# A nanobody against a Streptomyces phosphopantetheine-binding protein

The target was a phosphopantetheine-binding protein from Streptomyces sp. 5-6(2022), or possibly one domain of it.

Target sequence: MGEVETLLAEVWARVLGVERVGRRDNFFELGGHSLLAVTLVEQIRILGVETDVRTLFEAPTVADFAVAMGAGSGAVVVPPNLIAEDSAVITPDMV

Starting nanobody, numbered sequentially along the chain: QVQLVESGGGLVQPGGSLRLSCVASGFTLSNSEINWFRQAPGKEREFVAGVLIILDITYYADSVKGRFTVSRDDAKNTVYLQMNSLKPEDTGVYYCKRLNVVTGEELWGQGTQVTVSS

Folding the sequences together gives this model.
């Protein structure tokens, strides 16, 4: 799985209160609803990614949401260490 | 005083169609998220489809996408589930659920039986 999808799956699992989320799992099939969707989007925005609640409803799987974030936002805010291609697998350094 | 009443269930052959209604009483739909769930005997209740009214967004479980459509009639305070190309796997009791997006309160209907059988 891509690193973006792995991060999203972990955030989704935390927000939904489930042990694990797969890349093709649908947020609403796992017990998501509009209020949890707002919480999820806020968590993702804290990570520096521009997205909105409508994007999640229109692309409700981890994989589809990851694609929609890259294609559908009007603004792109990507943390530099997520773009670093020097390492395929990155452990965040202490800031 | 507030309630949801489902109707429109029945027995239908595979490939057939049904339209379910969820009539809301005691509140207006404007601050609601309305979901359809279904439950087959011996199985967990599963999400089918939903609408977030204020944004006019509909969304679906993967197993029903392209076959089921959610619509609404605000004048009748009613949400519909149009079910086409029905399969035996669609058999179950169908419930509508309202989430009040202001308070977080949930309200469930009593359900309507859908049976898809040859």
């Amino acid at each position: 799985m891509g690193e973006v999808e792995t991060l999203l799956a972990e955030v989704w699992a935390r927000v939904l209160g489930v042990e694990r989320v797969g890349r093709r799992d649908n947020f609403f099939e796992l017990g998501g609803h509009s209020l949890l969707a707002v919480t999820l989007v806020e968590q993702i925005r804290i990570l520096g990614v521009e997205t909105d609640v409508r994007t999640l409803f229109e692309a409700p799987t981890v994989a589809d949401f990851a694609v929609a974030m890259g294609a559908g936002s009007g603004a792109v805010v990507v943390p530099p260490n997520l773009i670093a291609e020097d390492s395929a697998v990155i452990t965040p350094d202490m800031v | 005083q507030v309630q949801l009443v489902e109707s429109g269930g029945g027995l239908v052959q595979p490939g057939g169609s049904l339209r379910l209604s969820c009539v809301a009483s005691g509140f207006t739909l404007s601050n609601s998220e309305i979901n359809w769930f279904r439950q087959a005997p011996g199985k967990e209740r599963e999400f089918v489809a939903g609408v977030l009214i204020i944004l006019d967004i509909t969304y679906y479980a993967d197993s029903v996408k392209g076959r089921f459509t959610v619509s609404r009639d605000d004048a009748k305070n009613t949400v519909y589930l149009q079910m086409n190309s029905l399969k035996p796997e669609d058999t179950g009791v169908y419930y509508c659920k309202r989430l009040n997006v202001v308070t977080g309160e949930e309200l469930w209907g009593q359900g309507t039986q859908v049976t898809v059988s040859s």

All structures and outcomes described here were computed, and none reflects a binding measurement.

## Trial 1: V101->T

The nanobody mutation V101->T scored far above the starting design. Both valine and threonine at this CDR3 position only grazed target S34 and L35. Threonine kept the branched shape but replaced a methyl group with a hydroxyl, which may have suited a partly exposed edge of the interface, although no new contact explained so large a gain. T101 was carried forward.

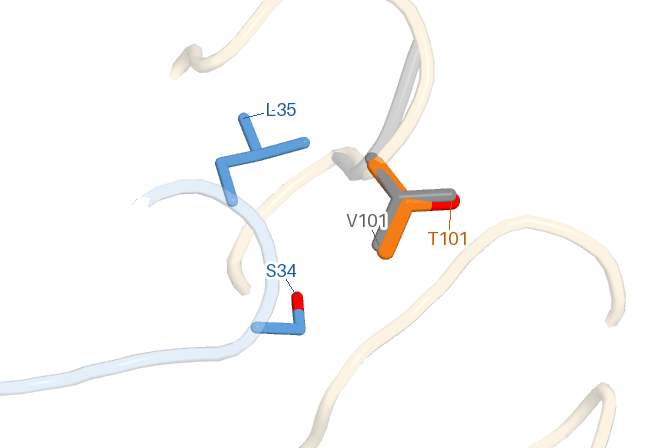
V101->T beside target S34 and L35, with the old binder laid onto the new pose, the old side chain gray, the new one orange and target residues blue. Dashes in these pictures mark polar contacts in a single prediction; the description keeps to bonds found in a majority of the models.

## Trial 2: E33->T, L52->H, Y59->I, L99->S

Together, E33->T, L52->H, Y59->I and L99->S came out far behind the best design so far. Binder E33 had rested against target H33 and S34, hydrogen-bonding to the serine's side chain and backbone. Binder L52 had met target S34 and F57, binder Y59 target F28 and F57, and binder L99 target H33 and L35. The variant could not be placed reliably, plausibly because a polar anchor and much nonpolar surface went at once.

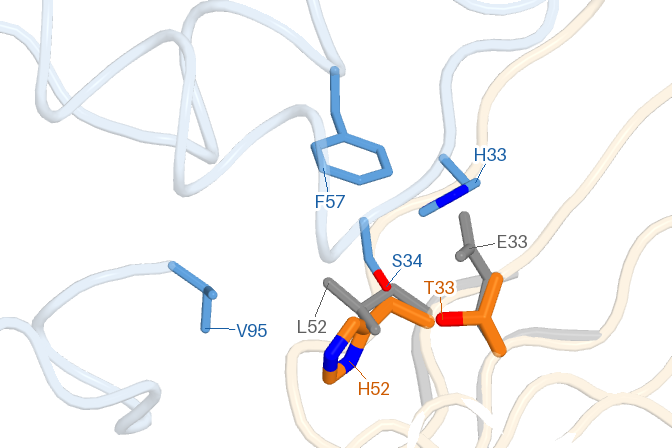
E33->T and L52->H near target H33, S34 and F57, with the variant laid onto the earlier pose.

## Trial 3: E33->N, I54->L, I57->S, G104->L

The set E33->N, I54->L, I57->S and G104->L was expected to hurt greatly and was dropped. Binder I57 had packed against target R54 and F57, whereas binder G104 only brushed target L35 and binder I54 had no lasting contact. No dependable pose emerged. Asparagine lacked the reach and charge of binder E33, and serine offered little of isoleucine's hydrocarbon surface, so these were the likelier causes.

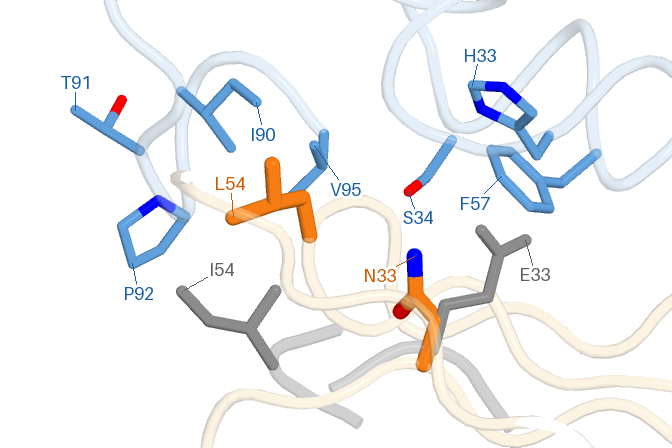
E33->N and I54->L laid onto the earlier pose, with target residues including H33, S34 and F57.

## Trial 4: L52->F, I57->F, Y59->L, N100->Y

A variant with L52->F, I57->F, Y59->L and N100->Y scored far below the best design so far. The original residues at binder positions 52, 57 and 59 had all met the ring of target F57, while binder N100 grazed target L35. Adding two rings to this CDR2 cluster and removing another may have spoiled its shape, but the pose was too uncertain to tell.

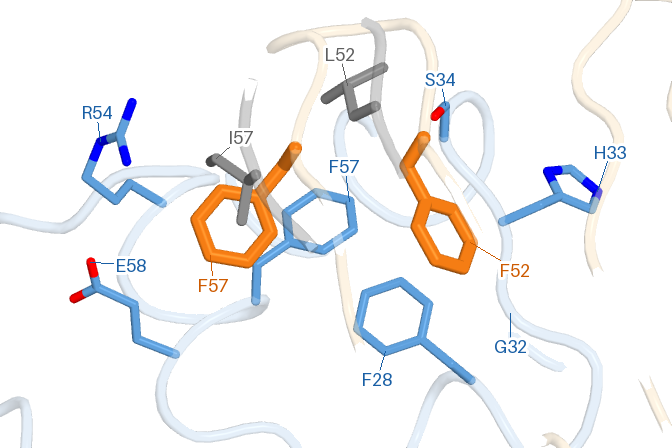
Binder L52->F and I57->F among target residues including F28, S34, R54 and F57.

## Trial 5: E33->P, I54->L, Y59->W, N100->L

The prediction put E33->P, I54->L, Y59->W and N100->L far behind, and none was kept. The model found no trustworthy placement. Proline could not supply glutamate's hydrogen bonds to target S34, and tryptophan may have been too broad for tyrosine's place against target F28 and F57. Binder I54 and N100 had made little or no contact, although their replacements could also have contributed.

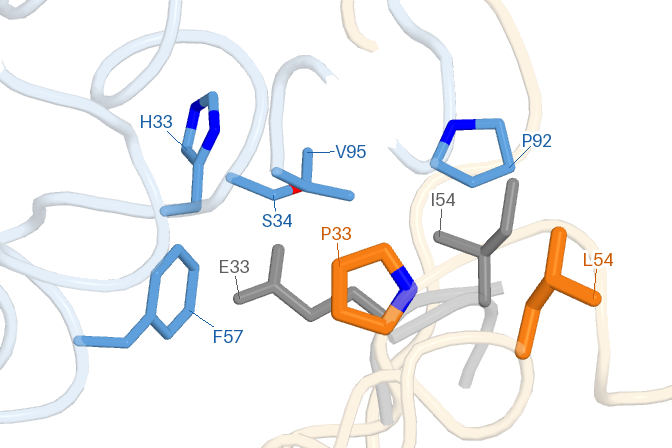
E33->P and I54->L superimposed on the earlier pose, with target H33, S34 and F57.

## Trial 6: L99->N

On its own, L99->N scored far below the best design so far. The CDR3 leucine had packed against target H33 and L35, but asparagine only skimmed the histidine and lost the leucine. In this setting, a small polar amide apparently could not make up for the hydrophobic contact, and binder L99 stayed.

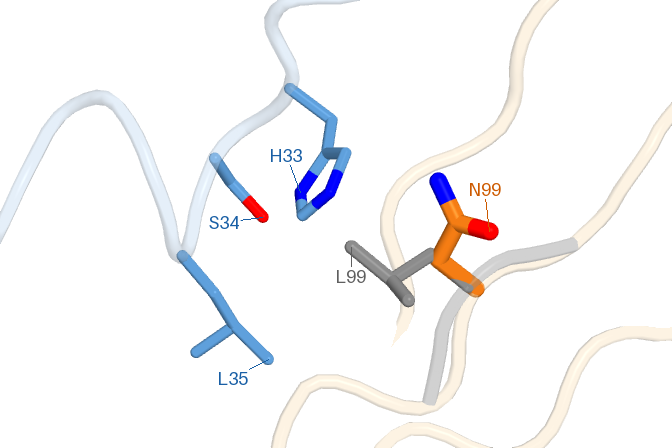
L99->N beside target H33, S34 and L35.

## Trial 7: I57->F

The single mutation I57->F came out behind in the prediction and was not adopted. Phenylalanine lay against target R54 and F57, just as isoleucine had. The larger side chain gained no new partner here, but the contacts did not show why it fared worse.

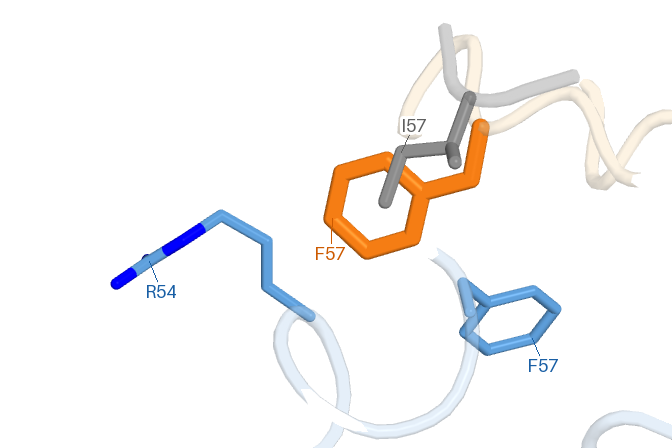
Binder I57->F with target R54 and F57.

## Trial 8: L52->V

L52->V was expected to hurt, so leucine remained. Both side chains contacted target S34 and F57. Valine, one carbon smaller and branched closer to the backbone, may have reached the same partners while filling the space between them less well.

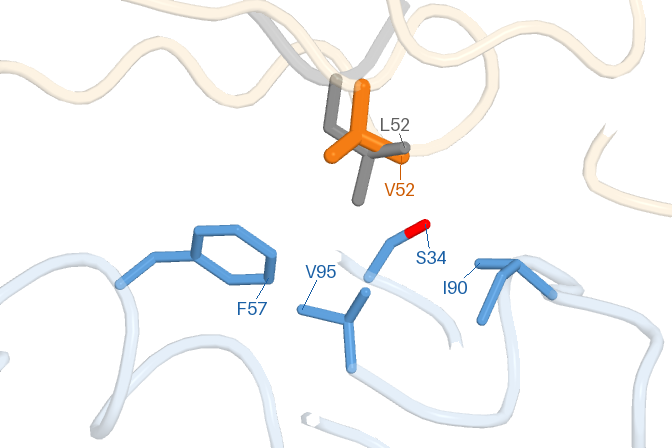
L52->V with target S34, F57, I90 and V95.

## Trial 9: L55->Y

With L55->Y, the nanobody scored below the best design so far. In that design, binder L55 touched target R54 lightly, whereas tyrosine found no consistent partner. The ring thus added bulk to CDR2 without adding interface, although losing so faint a contact may not have been the whole cause.

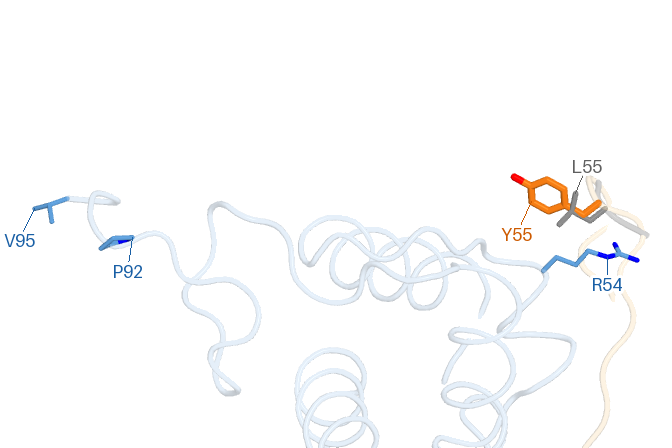
L55->Y with target R54, P92 and V95.

## Trial 10: L52->N, I54->F, Y59->F, T101->A

Combining L52->N, I54->F, Y59->F and T101->A left the variant far behind in the prediction, and it was discarded. Much of the interface nevertheless survived. Binder N52 hydrogen-bonded to target S34 and still met target F57, binder F59 kept both of tyrosine's aromatic partners, and the unchanged binder L55 gained contact with target F57. Binder F54 remained unengaged, while binder A101 lost a light touch on target S34.

Burying a polar amide beside an aromatic ring may have been costly, as may removing the hydroxyls at positions 59 and 101. Whatever the cause, a new hydrogen bond did not offset it.

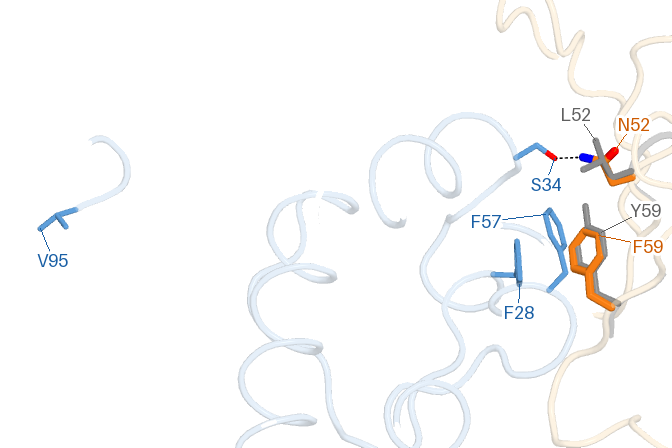
L52->N and Y59->F near target F28, S34 and F57.

## Trial 11: I53->L, I57->L, N100->D, E106->Q

The mutations I53->L, I57->L, N100->D and E106->Q jointly scored below the best design so far. Binder L57 retained the packing against target R54 and F57, and position 53 stayed out of the interface. In CDR3, D100 still brushed target L35, and Q106 newly grazed target H33. Such small differences in contact offered no clear explanation.

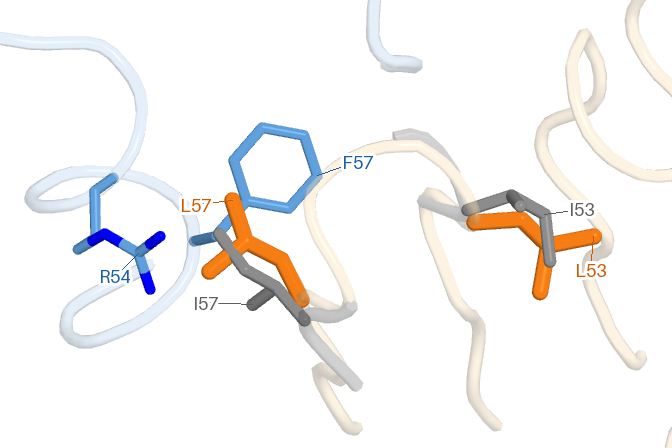
Binder I57->L and I53->L with target R54 and F57.

## Trial 12: I57->L, N100->D, V102->P, T103->S

I57->L, N100->D, V102->P and T103->S were together expected to hurt and were set aside. Leucine again met target R54 and F57. Binder position 100 lost its slight contact with target L35, and positions 102 and 103 had no stable partners before or after. The recurrence of I57->L and N100->D from trial 11 cast suspicion on them without isolating either.

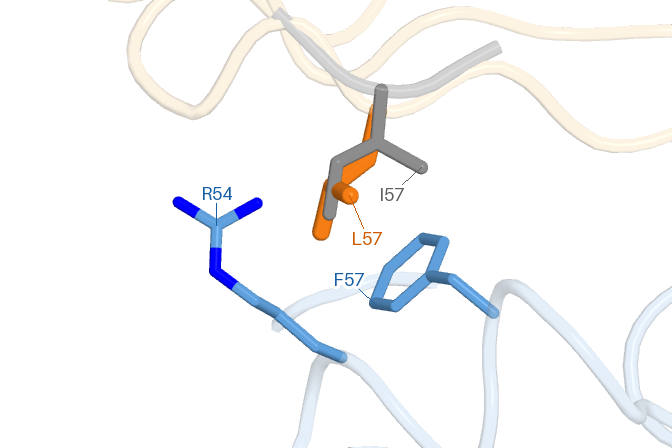
Binder I57->L beside target R54 and F57.

## Trial 13: L99->H

L99->H alone came out far behind the best design so far. Leucine had sat against target H33 and L35, but with histidine the complex could no longer be modelled with confidence. As with asparagine, a polar group seemed a poor replacement while the surrounding residues stayed the same.

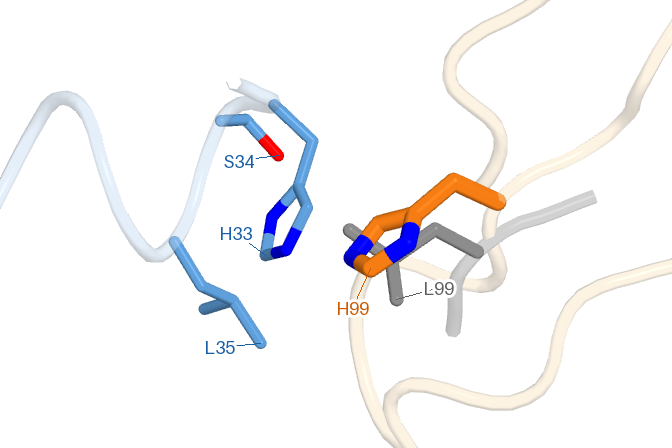
L99->H with target H33, S34 and L35.

## Trial 14: L52->R, L55->K, I57->L, Y59->K

The variant carrying L52->R, L55->K, I57->L and Y59->K scored far below the best design so far. It had no reliable pose. Judging from the old contacts, two positive charges would have landed on the aromatic patch of target F28 and F57, and a third near target R54. Charge burial and repulsion were both plausible penalties.

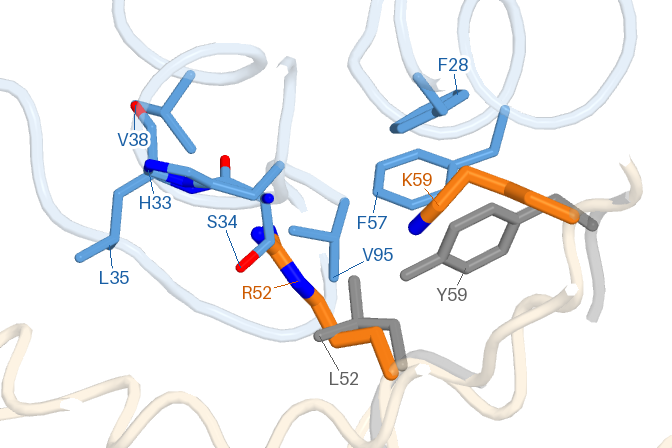
L52->R and Y59->K laid onto the earlier pose, with target residues including F28, S34 and F57.

## Trial 15: E33->Q, L52->E, I57->A, Y59->F

As a group, E33->Q, L52->E, I57->A and Y59->F were expected to hurt severely and were not retained. The variant's placement was unresolved. Glutamine removed the charge from the group that accepted hydrogen bonds from target S34, glutamate put a charge where leucine had covered target F57, and alanine cut back the side chain facing target R54 and F57. Any of these could have mattered.

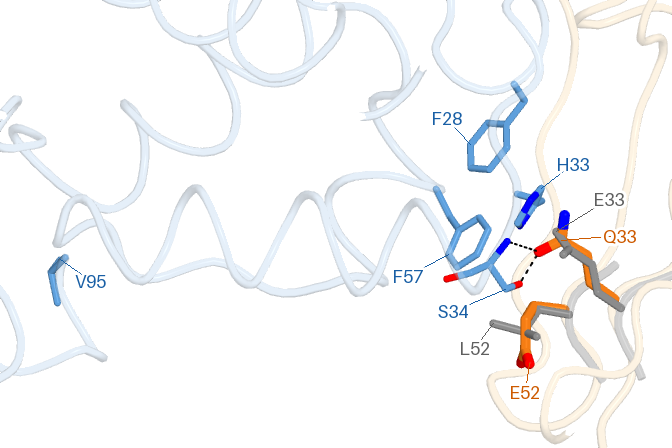
E33->Q and L52->E with target F28, H33, S34 and F57.

## Trial 16: L55->E, I57->F, L99->N, V102->I

Together, L55->E, I57->F, L99->N and V102->I came out ahead of the best design so far, and all four were carried forward. The pose shifted. Binder F57 packed against target E58 as well as target R54 and F57. Binder N99 lay against target H33 but gave up target L35, which binder I102 now touched lightly. Binder E55 had no persistent contact, so a salt bridge to target R54 could not be invoked.

Unchanged residues also exchanged partners. Binder E33 reached target F57, framework F37 met target F28, and framework F47 gained a backbone hydrogen bond with target E29. In return, binder L52 left target S34, binder A61 left target E29, and binder Y60 lost its backbone hydrogen bond with target N26.

I57->F and L99->N had each scored worse alone. The shifted pose may have accommodated them better, but no single mutation could be credited.

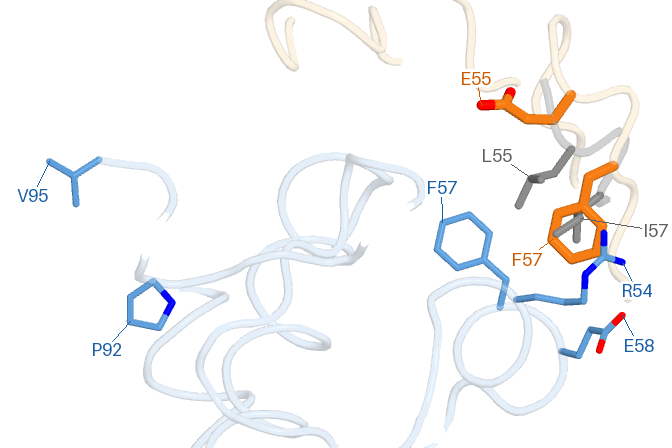
Binder I57->F and L55->E with target R54, F57 and E58.

## Trial 17: N35->P, Y59->L, T101->N, T103->I

N35->P, Y59->L, T101->N and T103->I scored far below the new best design so far. Binder Y59 had packed against target F28 and F57. The other contacts had been glancing: binder N35 with target F28, and both threonines with target L35. No credible pose remained, perhaps because the tyrosine ring was lost or because proline distorted the strand at the end of CDR1.

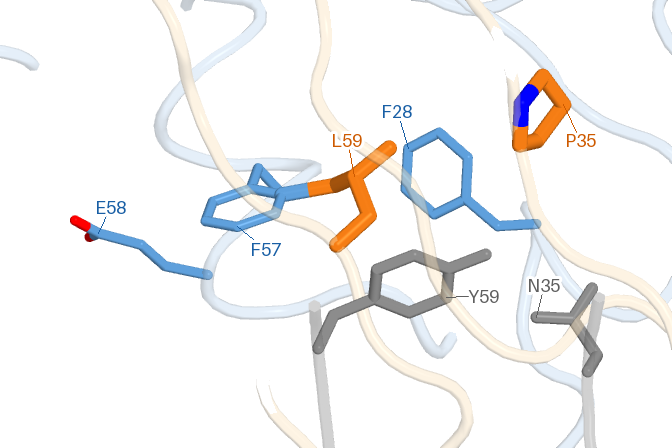
Y59->L and N35->P with target F28, F57 and E58.

## Trial 18: E33->D, L52->V, Y59->Q, T103->Y

With E33->D, L52->V, Y59->Q and T103->Y, the nanobody fell far behind in the prediction, and the mutations were dropped. Its position on the target was uncertain. Aspartate kept the charge but may have been too short to reach target S34, while valine and glutamine offered less nonpolar surface to the target's aromatic patch. Tyrosine added bulk where binder T103 had just reached target L35.

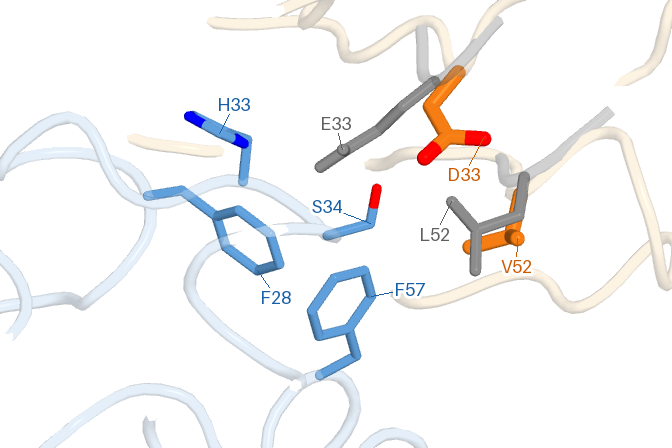
E33->D and L52->V laid onto the earlier pose, with target F28, H33, S34 and F57.

## The best design

The best design came from trial 16 and carried L55->E, I57->F, L99->N, V101->T and V102->I. It scored far above the start, and its interface was predicted with moderate confidence.

Final sequence: QVQLVESGGGLVQPGGSLRLSCVASGFTLSNSEINWFRQAPGKEREFVAGVLIIEDFTYYADSVKGRFTVSRDDAKNTVYLQMNSLKPEDTGVYYCKRNNTITGEELWGQGTQVTVSS

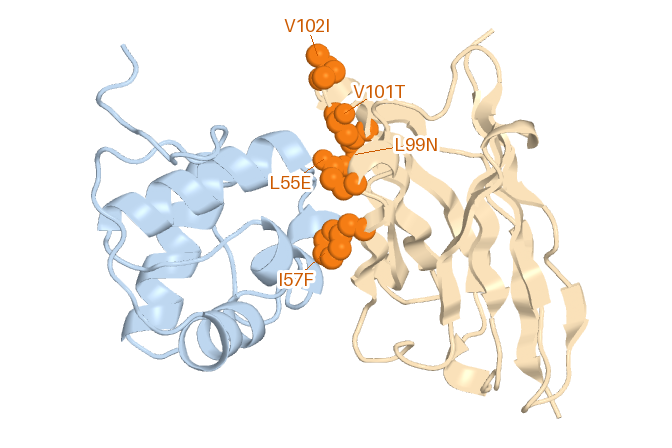
The final complex, with the target pale blue, the binder pale orange and side chains that differ from the start as orange spheres.

## What the predictions favored

The predictions favored hydrophobic cover for target F28 and F57, supplied by binder L52, F57 and Y59 with framework F37 and F47. Alongside it, binder E33 hydrogen-bonded to target S34. Leucine scored above valine at position 52, and threonine far above valine at position 101. Every variant that replaced binder E33 or Y59 fell far behind, although neither was changed alone.

Binder positions 57 and 99 depended on context. Isoleucine and leucine were preferred in the earlier pose, while phenylalanine and asparagine came out ahead only together, in the company of binder E55 and I102.

The changes to avoid, on this evidence, were charged or small polar side chains over the target's aromatic patch, shortening or neutralizing binder E33, and an isolated polar replacement of binder L99.